# Shaping a nanobody against a DUF86 domain-containing protein

Our target was a DUF86 domain-containing protein from Pseudomonadota: MARNDQERITDILAAISDIRSDTDGLIFEAFAANPTRVRSVLFSIGIIGEAAKGLGPDFKAAHPEIPWRAMAGIRDRIVHEYFRLNVRRIWEVVTDDLDSLESVLRAAIR

Our starting nanobody, numbered sequentially rather than by an antibody scheme, was: ELQLVESGGGLVQAGGSLTVSCAASGFTSSIYVMGWSRQAPGKERELVAAIYSNGITYYADTVKGRFTISRDNAKNTLYLQMNSLKPEDTAMYYCAADTDVDISLLKPRFDYWGQGTQVTVSG

Backbone model:
Amino acid sequence: MARNDQERITDILAAISDIRSDTDGLIFEAFAANPTRVRSVLFSIGIIGEAAKGLGPDFKAAHPEIPWRAMAGIRDRIVHEYFRLNVRRIWEVVTDDLDSLESVLRAAIR
Amino acid sequence: ELQLVESGGGLVQAGGSLTVSCAASGFTSSIYVMGWSRQAPGKERELVAAIYSNGITYYADTVKGRFTISRDNAKNTLYLQMNSLKPEDTAMYYCAADTDVDISLLKPRFDYWGQGTQVTVSG
Repeated sequence: MARNDQERITDILAAISDIRSDTDGLIFEAFAANPTRVRSVLFSIGIIGEAAKGLGPDFKAAHPEIPWRAMAGIRDRIVHEYFRLNVRRIWEVVTDDLDSLESVLRAAIR
Repeated sequence: ELQLVESGGGLVQAGGSLTVSCAASGFTSSIYVMGWSRQAPGKERELVAAIYSNGITYYADTVKGRFTISRDNAKNTLYLQMNSLKPEDTAMYYCAADTDVDISLLKPRFDYWGQGTQVTVSG
């Protein structure tokens, strides 16, 4: 695995950790009522998308179960379409997506 | 209001091909992502493929290389071309759409669903 890929994976794992820290102990209603945490989580989701954009083609081909092209576009979607963002969708990333992505990435750096 | 109507399902032999379609009406200019999910009897609904408004696609591992999603924006129609069909592909196939910006890391999520079209693969 290329050194650049390891750095991007580390960035993604750090962003996942930040999201978990920002949402620890919360239910959706408390999260949605806290715009500082909502914006922080949204920013971290954008970091994940940007870091994924930087992963090499061989690494992405080795993990075809991850939608790398769609993920790479996330930050652009946030920046250009934020009026259409739904806080429930942000929360669903927190509750549904992080564990699987983290598991794949941690296995890759072992 | 946003309405999705599937068609093109049917019975097909293993190894065969089939195309299902989904006609969209209503707030079609607001659609951000469309996709196909399927549900076999006794199983949970599974996302099969999705296509974003910018043309980027997603495929489940179980269909990658065999299925192709496409969208004709002029006709507001979503297609799923299914090749090399297997008995395990037997399911009700649902068209789905969302108007919210999709920031999902793994699979898009959908608020609007069609009634489904049955695909049965025998052999």

Every structure and binding effect I describe was computed, not measured.

## Step 1: Y58F and R109G

Together, Y58F and R109G reduced predicted affinity for the target. They took a hydroxyl from the binder's CDR2 loop and a positive side chain from CDR3. Neither this variant nor the starting design could be placed reliably on the target, so contacts offered no explanation. The starting design remained the parent sequence, meaning the best so far, on which each step was built.

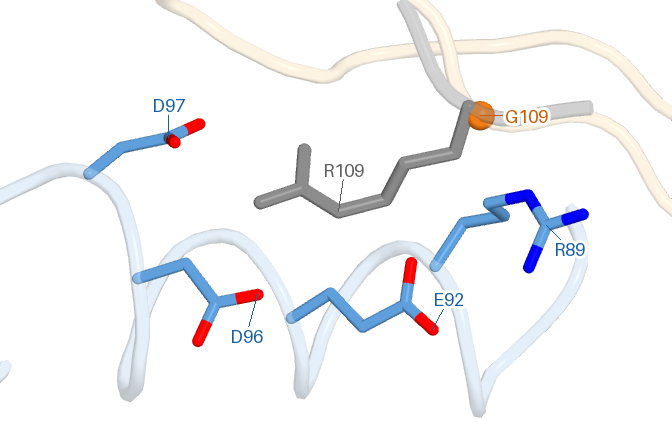
Binder replacement R109G, with the old side chain in gray, the new in orange, and target R89, E92, D96 and D97 in blue. In every panel, a dashed line is a polar contact in that particular model; some don't hold up in repeat predictions, and the text doesn't count them.

## Step 2: V101L and F110W

For V101L with F110W, the computed call was worse. Both replacements enlarged a hydrophobic side chain in CDR3. With the binding geometry still uncertain, there was no telling whether size was to blame, and neither was kept.

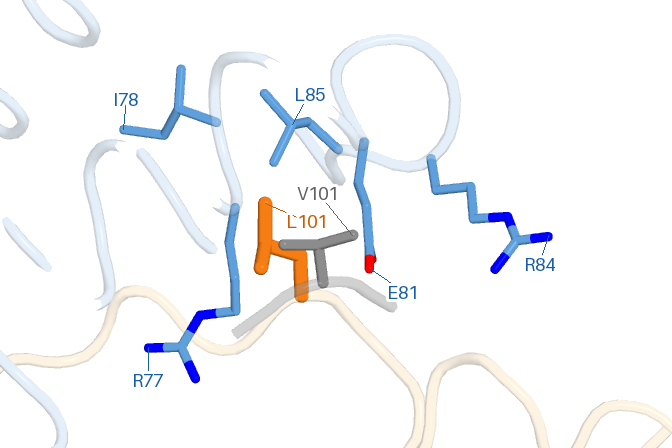
Binder replacement V101L with target R77, I78, E81, R84 and L85.

## Step 3: I103F and L105F

In silico, the I103F and L105F variant's affinity declined relative to the parent sequence. Here, branched aliphatic side chains in CDR3 became aromatic rings. The extra hydrophobic bulk brought no dependable pose, and the pair was dropped.

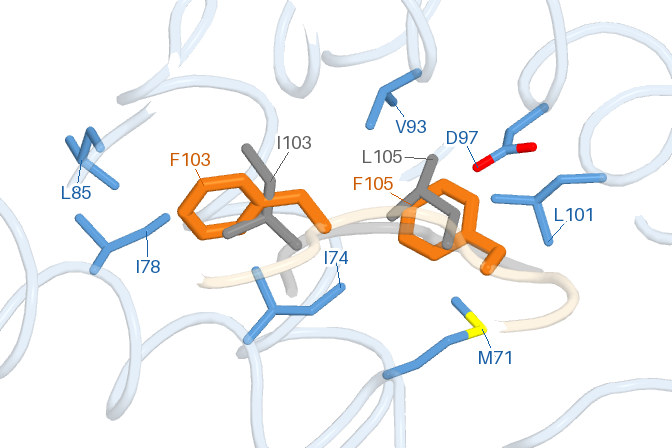
Binder replacements I103F and L105F with target M71, I74, I78, L85, V93, D97 and L101.

## Step 4: I56T and S104G

The variant carrying I56T and S104G was predicted to be a weaker binder than the parent sequence. CDR2 became more polar, and CDR3 gained a flexible glycine. The modelled complex was too uncertain to say which mattered, and the parent sequence stood.

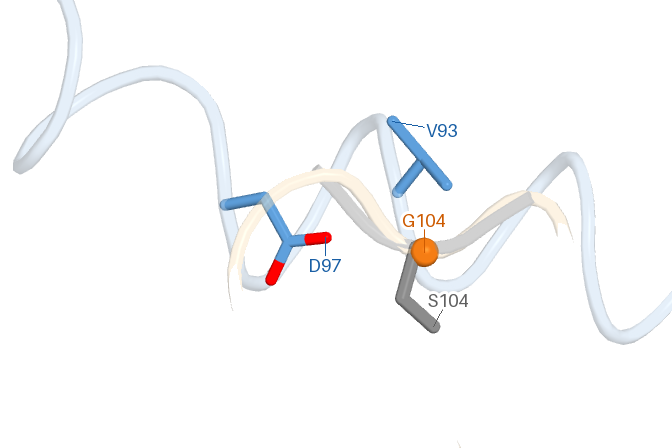
Binder replacement S104G with target V93 and D97.

## Step 5: L105E and L106P

When we came to L105E with L106P, the result was a loss of predicted binding. Neighbouring CDR3 leucines gave way to a negative charge and a backbone-restricting proline. Again there was no trustworthy interface to interpret, and nothing was carried forward.

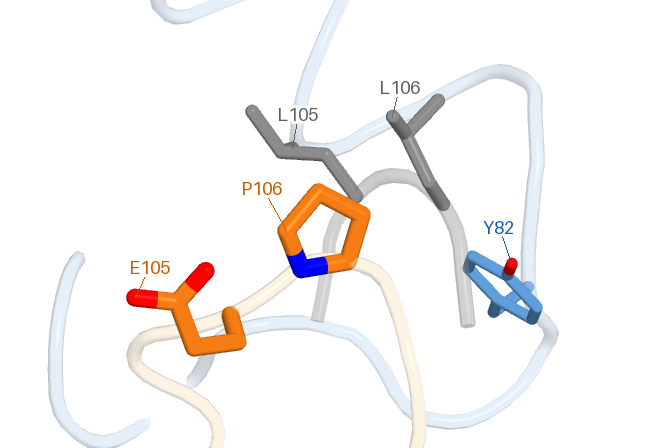
Binder replacements L105E and L106P with target Y82, the old binder laid onto the new pose.

## Step 6: S30D

The S30D replacement was roughly neutral for predicted affinity. Adding a negative charge to CDR1 left the nanobody's placement as unsettled as before, so the parent sequence kept its serine.

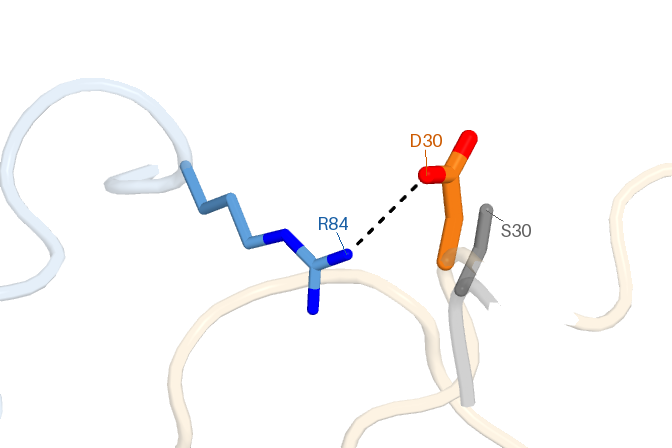
Binder replacement S30D with target R84.

## Step 7: L106P and D111L

For L106P with D111L, the prediction came back worse. The proline was now paired with the removal of a CDR3 carboxylate. Without a credible pose the cause stayed open, and we still had the starting sequence.

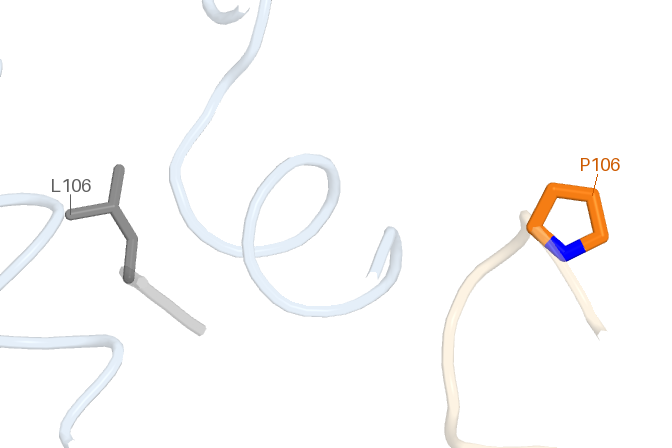
Binder replacement L106P, the old binder laid onto the new pose, with no target residue near enough to draw.

## Step 8: Y32D and Y58F

With Y32D and Y58F, computed affinity improved greatly over the parent sequence, and both were carried forward. Now we had an interface to look at. In CDR2, the binder's F58 rested against target P67, a familiar pairing of an aromatic ring with proline. In CDR1, the binder's D32 sat near target E81, and those like charges hardly explained a gain.

You may recall Y58F from step 1. It had a different partner there, so neither step isolated its effect, and the credit here went to the pair.

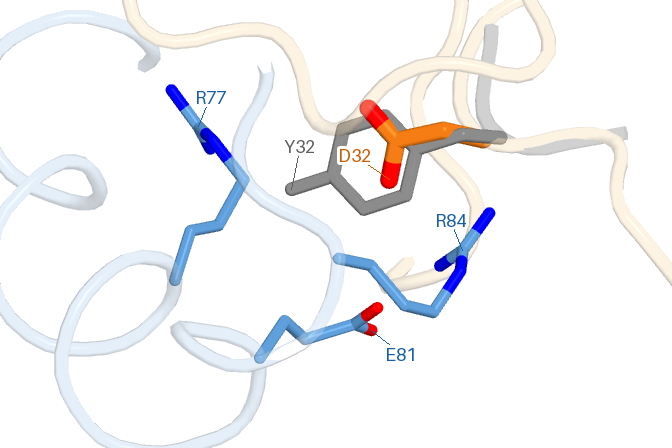
Binder replacement Y32D with target R77, E81 and R84.

## Step 9: N54D and D102S

The N54D and D102S variant was modelled as a stronger binder, and it became the parent sequence. In CDR2, N54 had only grazed target R77, and D54 made no lasting contact. In CDR3, position 102 hydrogen-bonded to that arginine through its backbone both before and after. The binder's Y52 even lost its packing against target R77. In effect, a negative charge moved between loops, but the contacts did not explain the improvement.

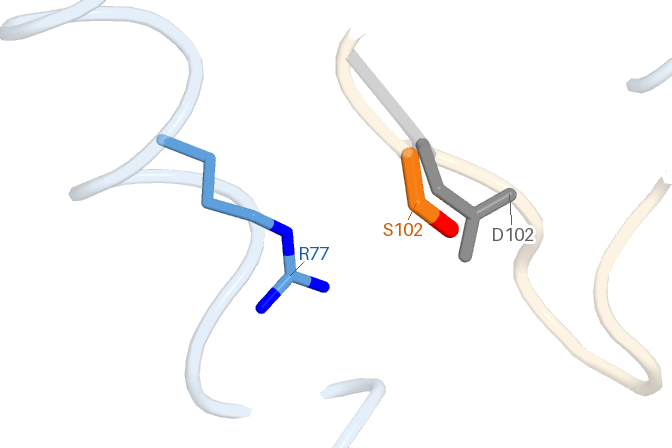
Binder replacement D102S with target R77.

## Step 10: L105N and L106Y

Turning to L105N with L106Y, we saw a large loss of predicted binding, and the pair was discarded. Consider what these CDR3 leucines had been doing. The binder's L105 had nestled among target I48, M71, V93, D97 and L101, with a backbone hydrogen bond to D97, while the binder's L106 leaned on that same aspartate.

The variant had no reliable pose. A polar asparagine probably suited that largely hydrophobic patch poorly, although the bulky tyrosine may have contributed.

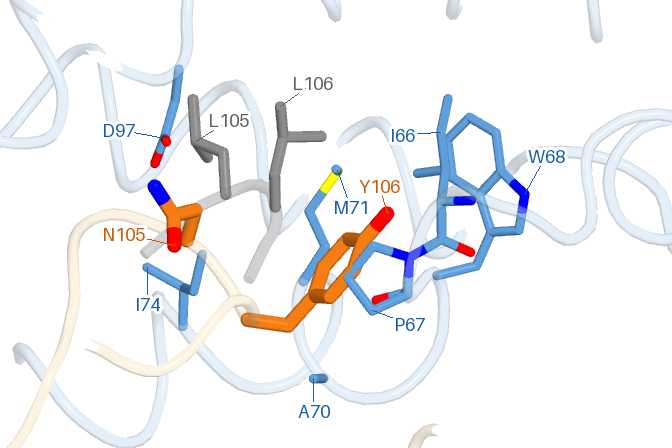
Binder replacements L105N and L106Y, laid onto the earlier design's pose, with target I66, P67, W68, A70, M71, I74 and D97.

## Step 11: F58G and I103D

The F58G and I103D replacements sharply reduced predicted affinity, and neither was kept. The binder's F58 had covered target P67, and its I103, in CDR3, had lain against target I74, I78, I90 and V93. Glycine removed the ring, while aspartate offered a charge to a nonpolar helical surface. Either could plausibly explain why the nanobody no longer settled into a clear position.

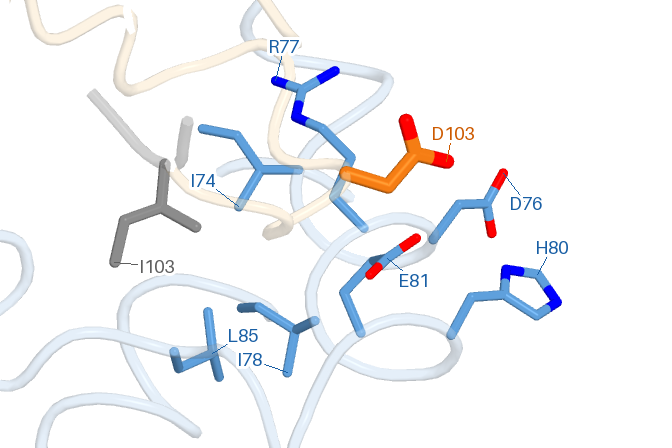
Binder replacement I103D, laid onto the earlier design's pose, with target residues including I74, R77, I78 and L85.

## Step 12: Y52I and I103F

For Y52I with I103F, the computed verdict was far worse, leaving the parent sequence in place. The binder's Y52, in CDR2, had packed against target A70, and its I103 against the nonpolar surface we just met. The variant's own contacts could not be assigned with confidence. Phenylalanine had now appeared at 103 in two losing pairs, hinting that shape mattered as well as hydrophobicity, though losing the ring at 52 could also have been responsible.

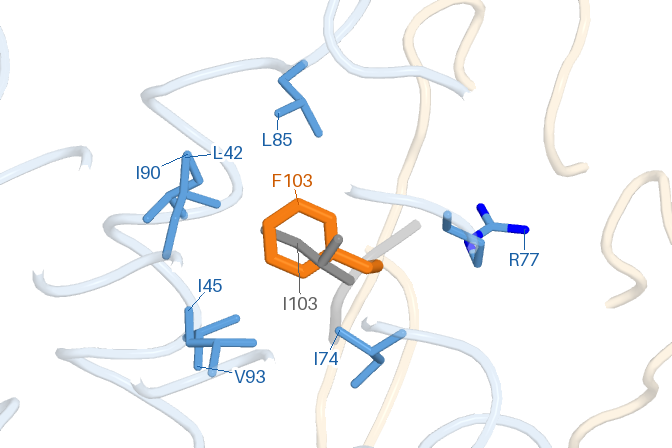
Binder replacement I103F with target L42, I45, I74, R77, L85, I90 and V93.

## Step 13: S102P

In silico, the S102P variant's affinity improved over the parent sequence, and the proline stayed. This CDR3 replacement came alone, so it earned the credit. The binder's P102 preserved the backbone hydrogen bond to target R77 and added packing against it. Elsewhere, binder D32 gained a salt bridge with target R84, while binder I103 lost touch with target I78. My reading was that the ring supplied useful surface and perhaps steadied the loop.

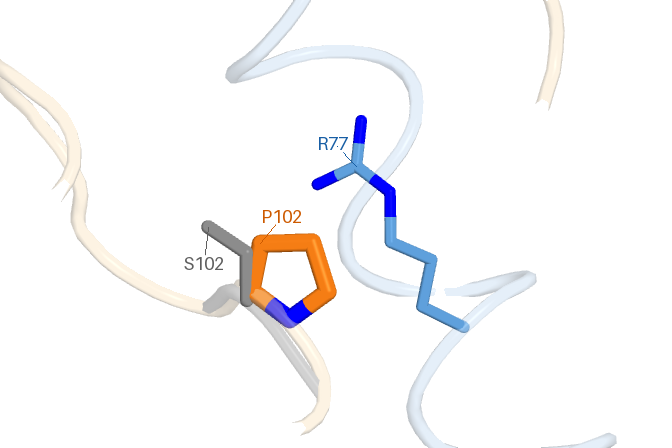
Binder replacement S102P with target R77.

## Step 14: D100I and R109S

The D100I and R109S variant was predicted to be a much weaker binder, and it was set aside. In CDR3, D100 had made a hydrogen bond to target N86 and a salt bridge with target R89. Isoleucine still packed against both, but made neither polar interaction.

The binder's R109 had packed against target R89 and E92 and formed a salt bridge with E92. Serine still touched R89 but offered E92 only a hydrogen bond. Framework residue D61 also lost contact with target P64. The missing charge pairs were the likely cause, though their shares could not be separated.

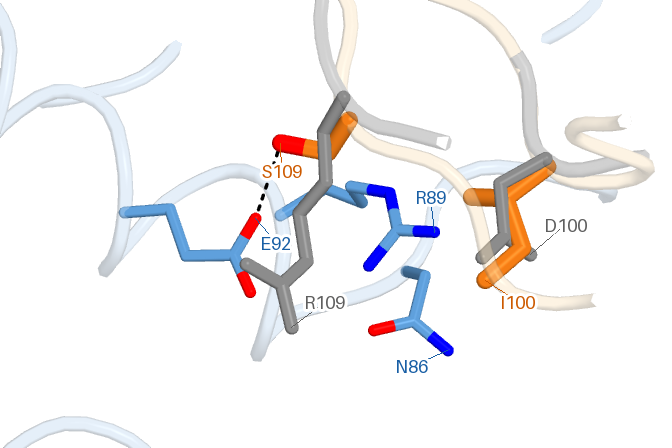
Binder replacements D100I and R109S with target N86, R89 and E92.

## Step 15: D32Y

For D32Y, which restored the original CDR1 tyrosine, predicted binding came out about level with the parent sequence. The salt bridge to target R84 disappeared, and the tyrosine only brushed target E81 and R84. The binder's T99 also lost its backbone hydrogen bond to target R84.

Apparently these interactions added little on balance. That pointed toward Y58F as the useful change in step 8, although the surrounding sequence had since changed. The parent sequence retained D32.

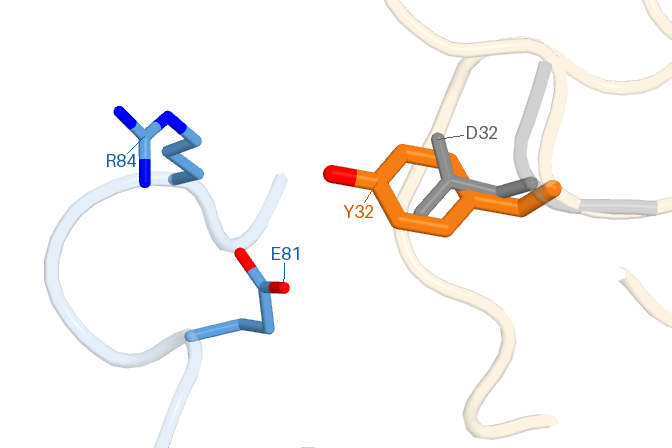
Binder replacement D32Y with target E81 and R84.

## Step 16: Y52W and D98I

Together, Y52W and D98I enhanced predicted affinity, and both were adopted. In CDR2, tryptophan lay against target A70, as tyrosine had. In CDR3, D98 gave up a salt bridge with target R89, and the isoleucine found no consistent partner on the target. Meanwhile, binder K107 gained packing against target E65.

Perhaps the larger ring fitted better, and perhaps the salt bridge was dispensable because binder D100 and D111 also paired with target R89. Neither replacement was tested alone.

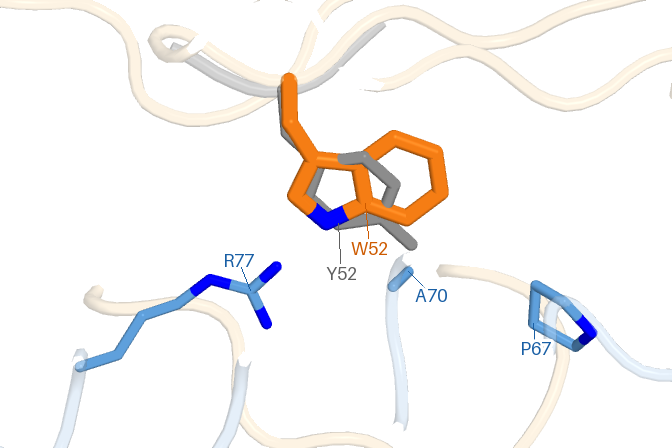
Binder replacement Y52W with target P67, A70 and R77.

## Step 17: F58L and L105D

For F58L with L105D, the computed call was far worse, and the parent sequence was unchanged. The binder's F58 had rested on target E65 and P67, and its L105 had occupied the patch around target I48, M71, V93 and L101. Afterward, no convincing pose remained. A carboxylate would be costly to bury there, but the loss of the CDR2 ring could have mattered too.

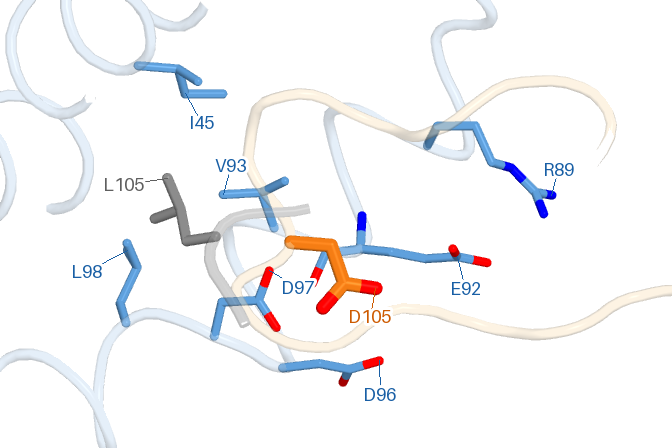
Binder replacement L105D, laid onto the earlier design's pose, with target residues including I45, E92, V93, D96 and D97.

## What this target wanted from a binder

The best design overall came from step 16: ELQLVESGGGLVQAGGSLTVSCAASGFTSSIDVMGWSRQAPGKERELVAAIWSDGITFYADTVKGRFTISRDNAKNTLYLQMNSLKPEDTAMYYCAAITDVPISLLKPRFDYWGQGTQVTVSG

It carried Y32D, Y52W, N54D, Y58F, D98I and D102P, the last by way of serine. Its predicted binding was far better than the starting design's, and its interface was modelled with confidence.

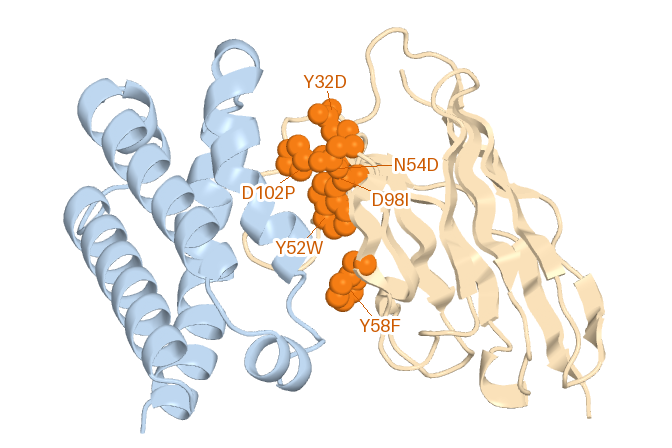
The whole final complex, with the target in pale blue, the binder in pale orange, and side chains that differ from the start as orange spheres.

So what should you take away? First, the predictions favored aliphatic side chains in the middle of CDR3. Binder I103 met target I74, R89 and I90, and binder L105 sat in the patch around target I48, M71 and V93. Alongside them, binder V101 touched target R77, E81, R84 and L85, and binder L106 touched target D97. At binder position 102, proline was preferred to serine against target R77.

Second, they favored complementary charges around that core, especially binder D100 facing target R89, and binder R109 facing target E92 and D97. The salt bridges from binder positions 32 and 98 appeared dispensable.

Third, they favored aromatic rings in CDR2, with W52 against target A70 and F58 against target E65 and P67, beside binder I56 on target R69 and A70.

Finally, the predictions went against designs that put polar, charged or aromatic side chains at binder positions 103 or 105, removed the rings at 52 or 58, or stripped the charges from 100 and 109. All of those changes came in pairs, so the warning for any single position remained an inference.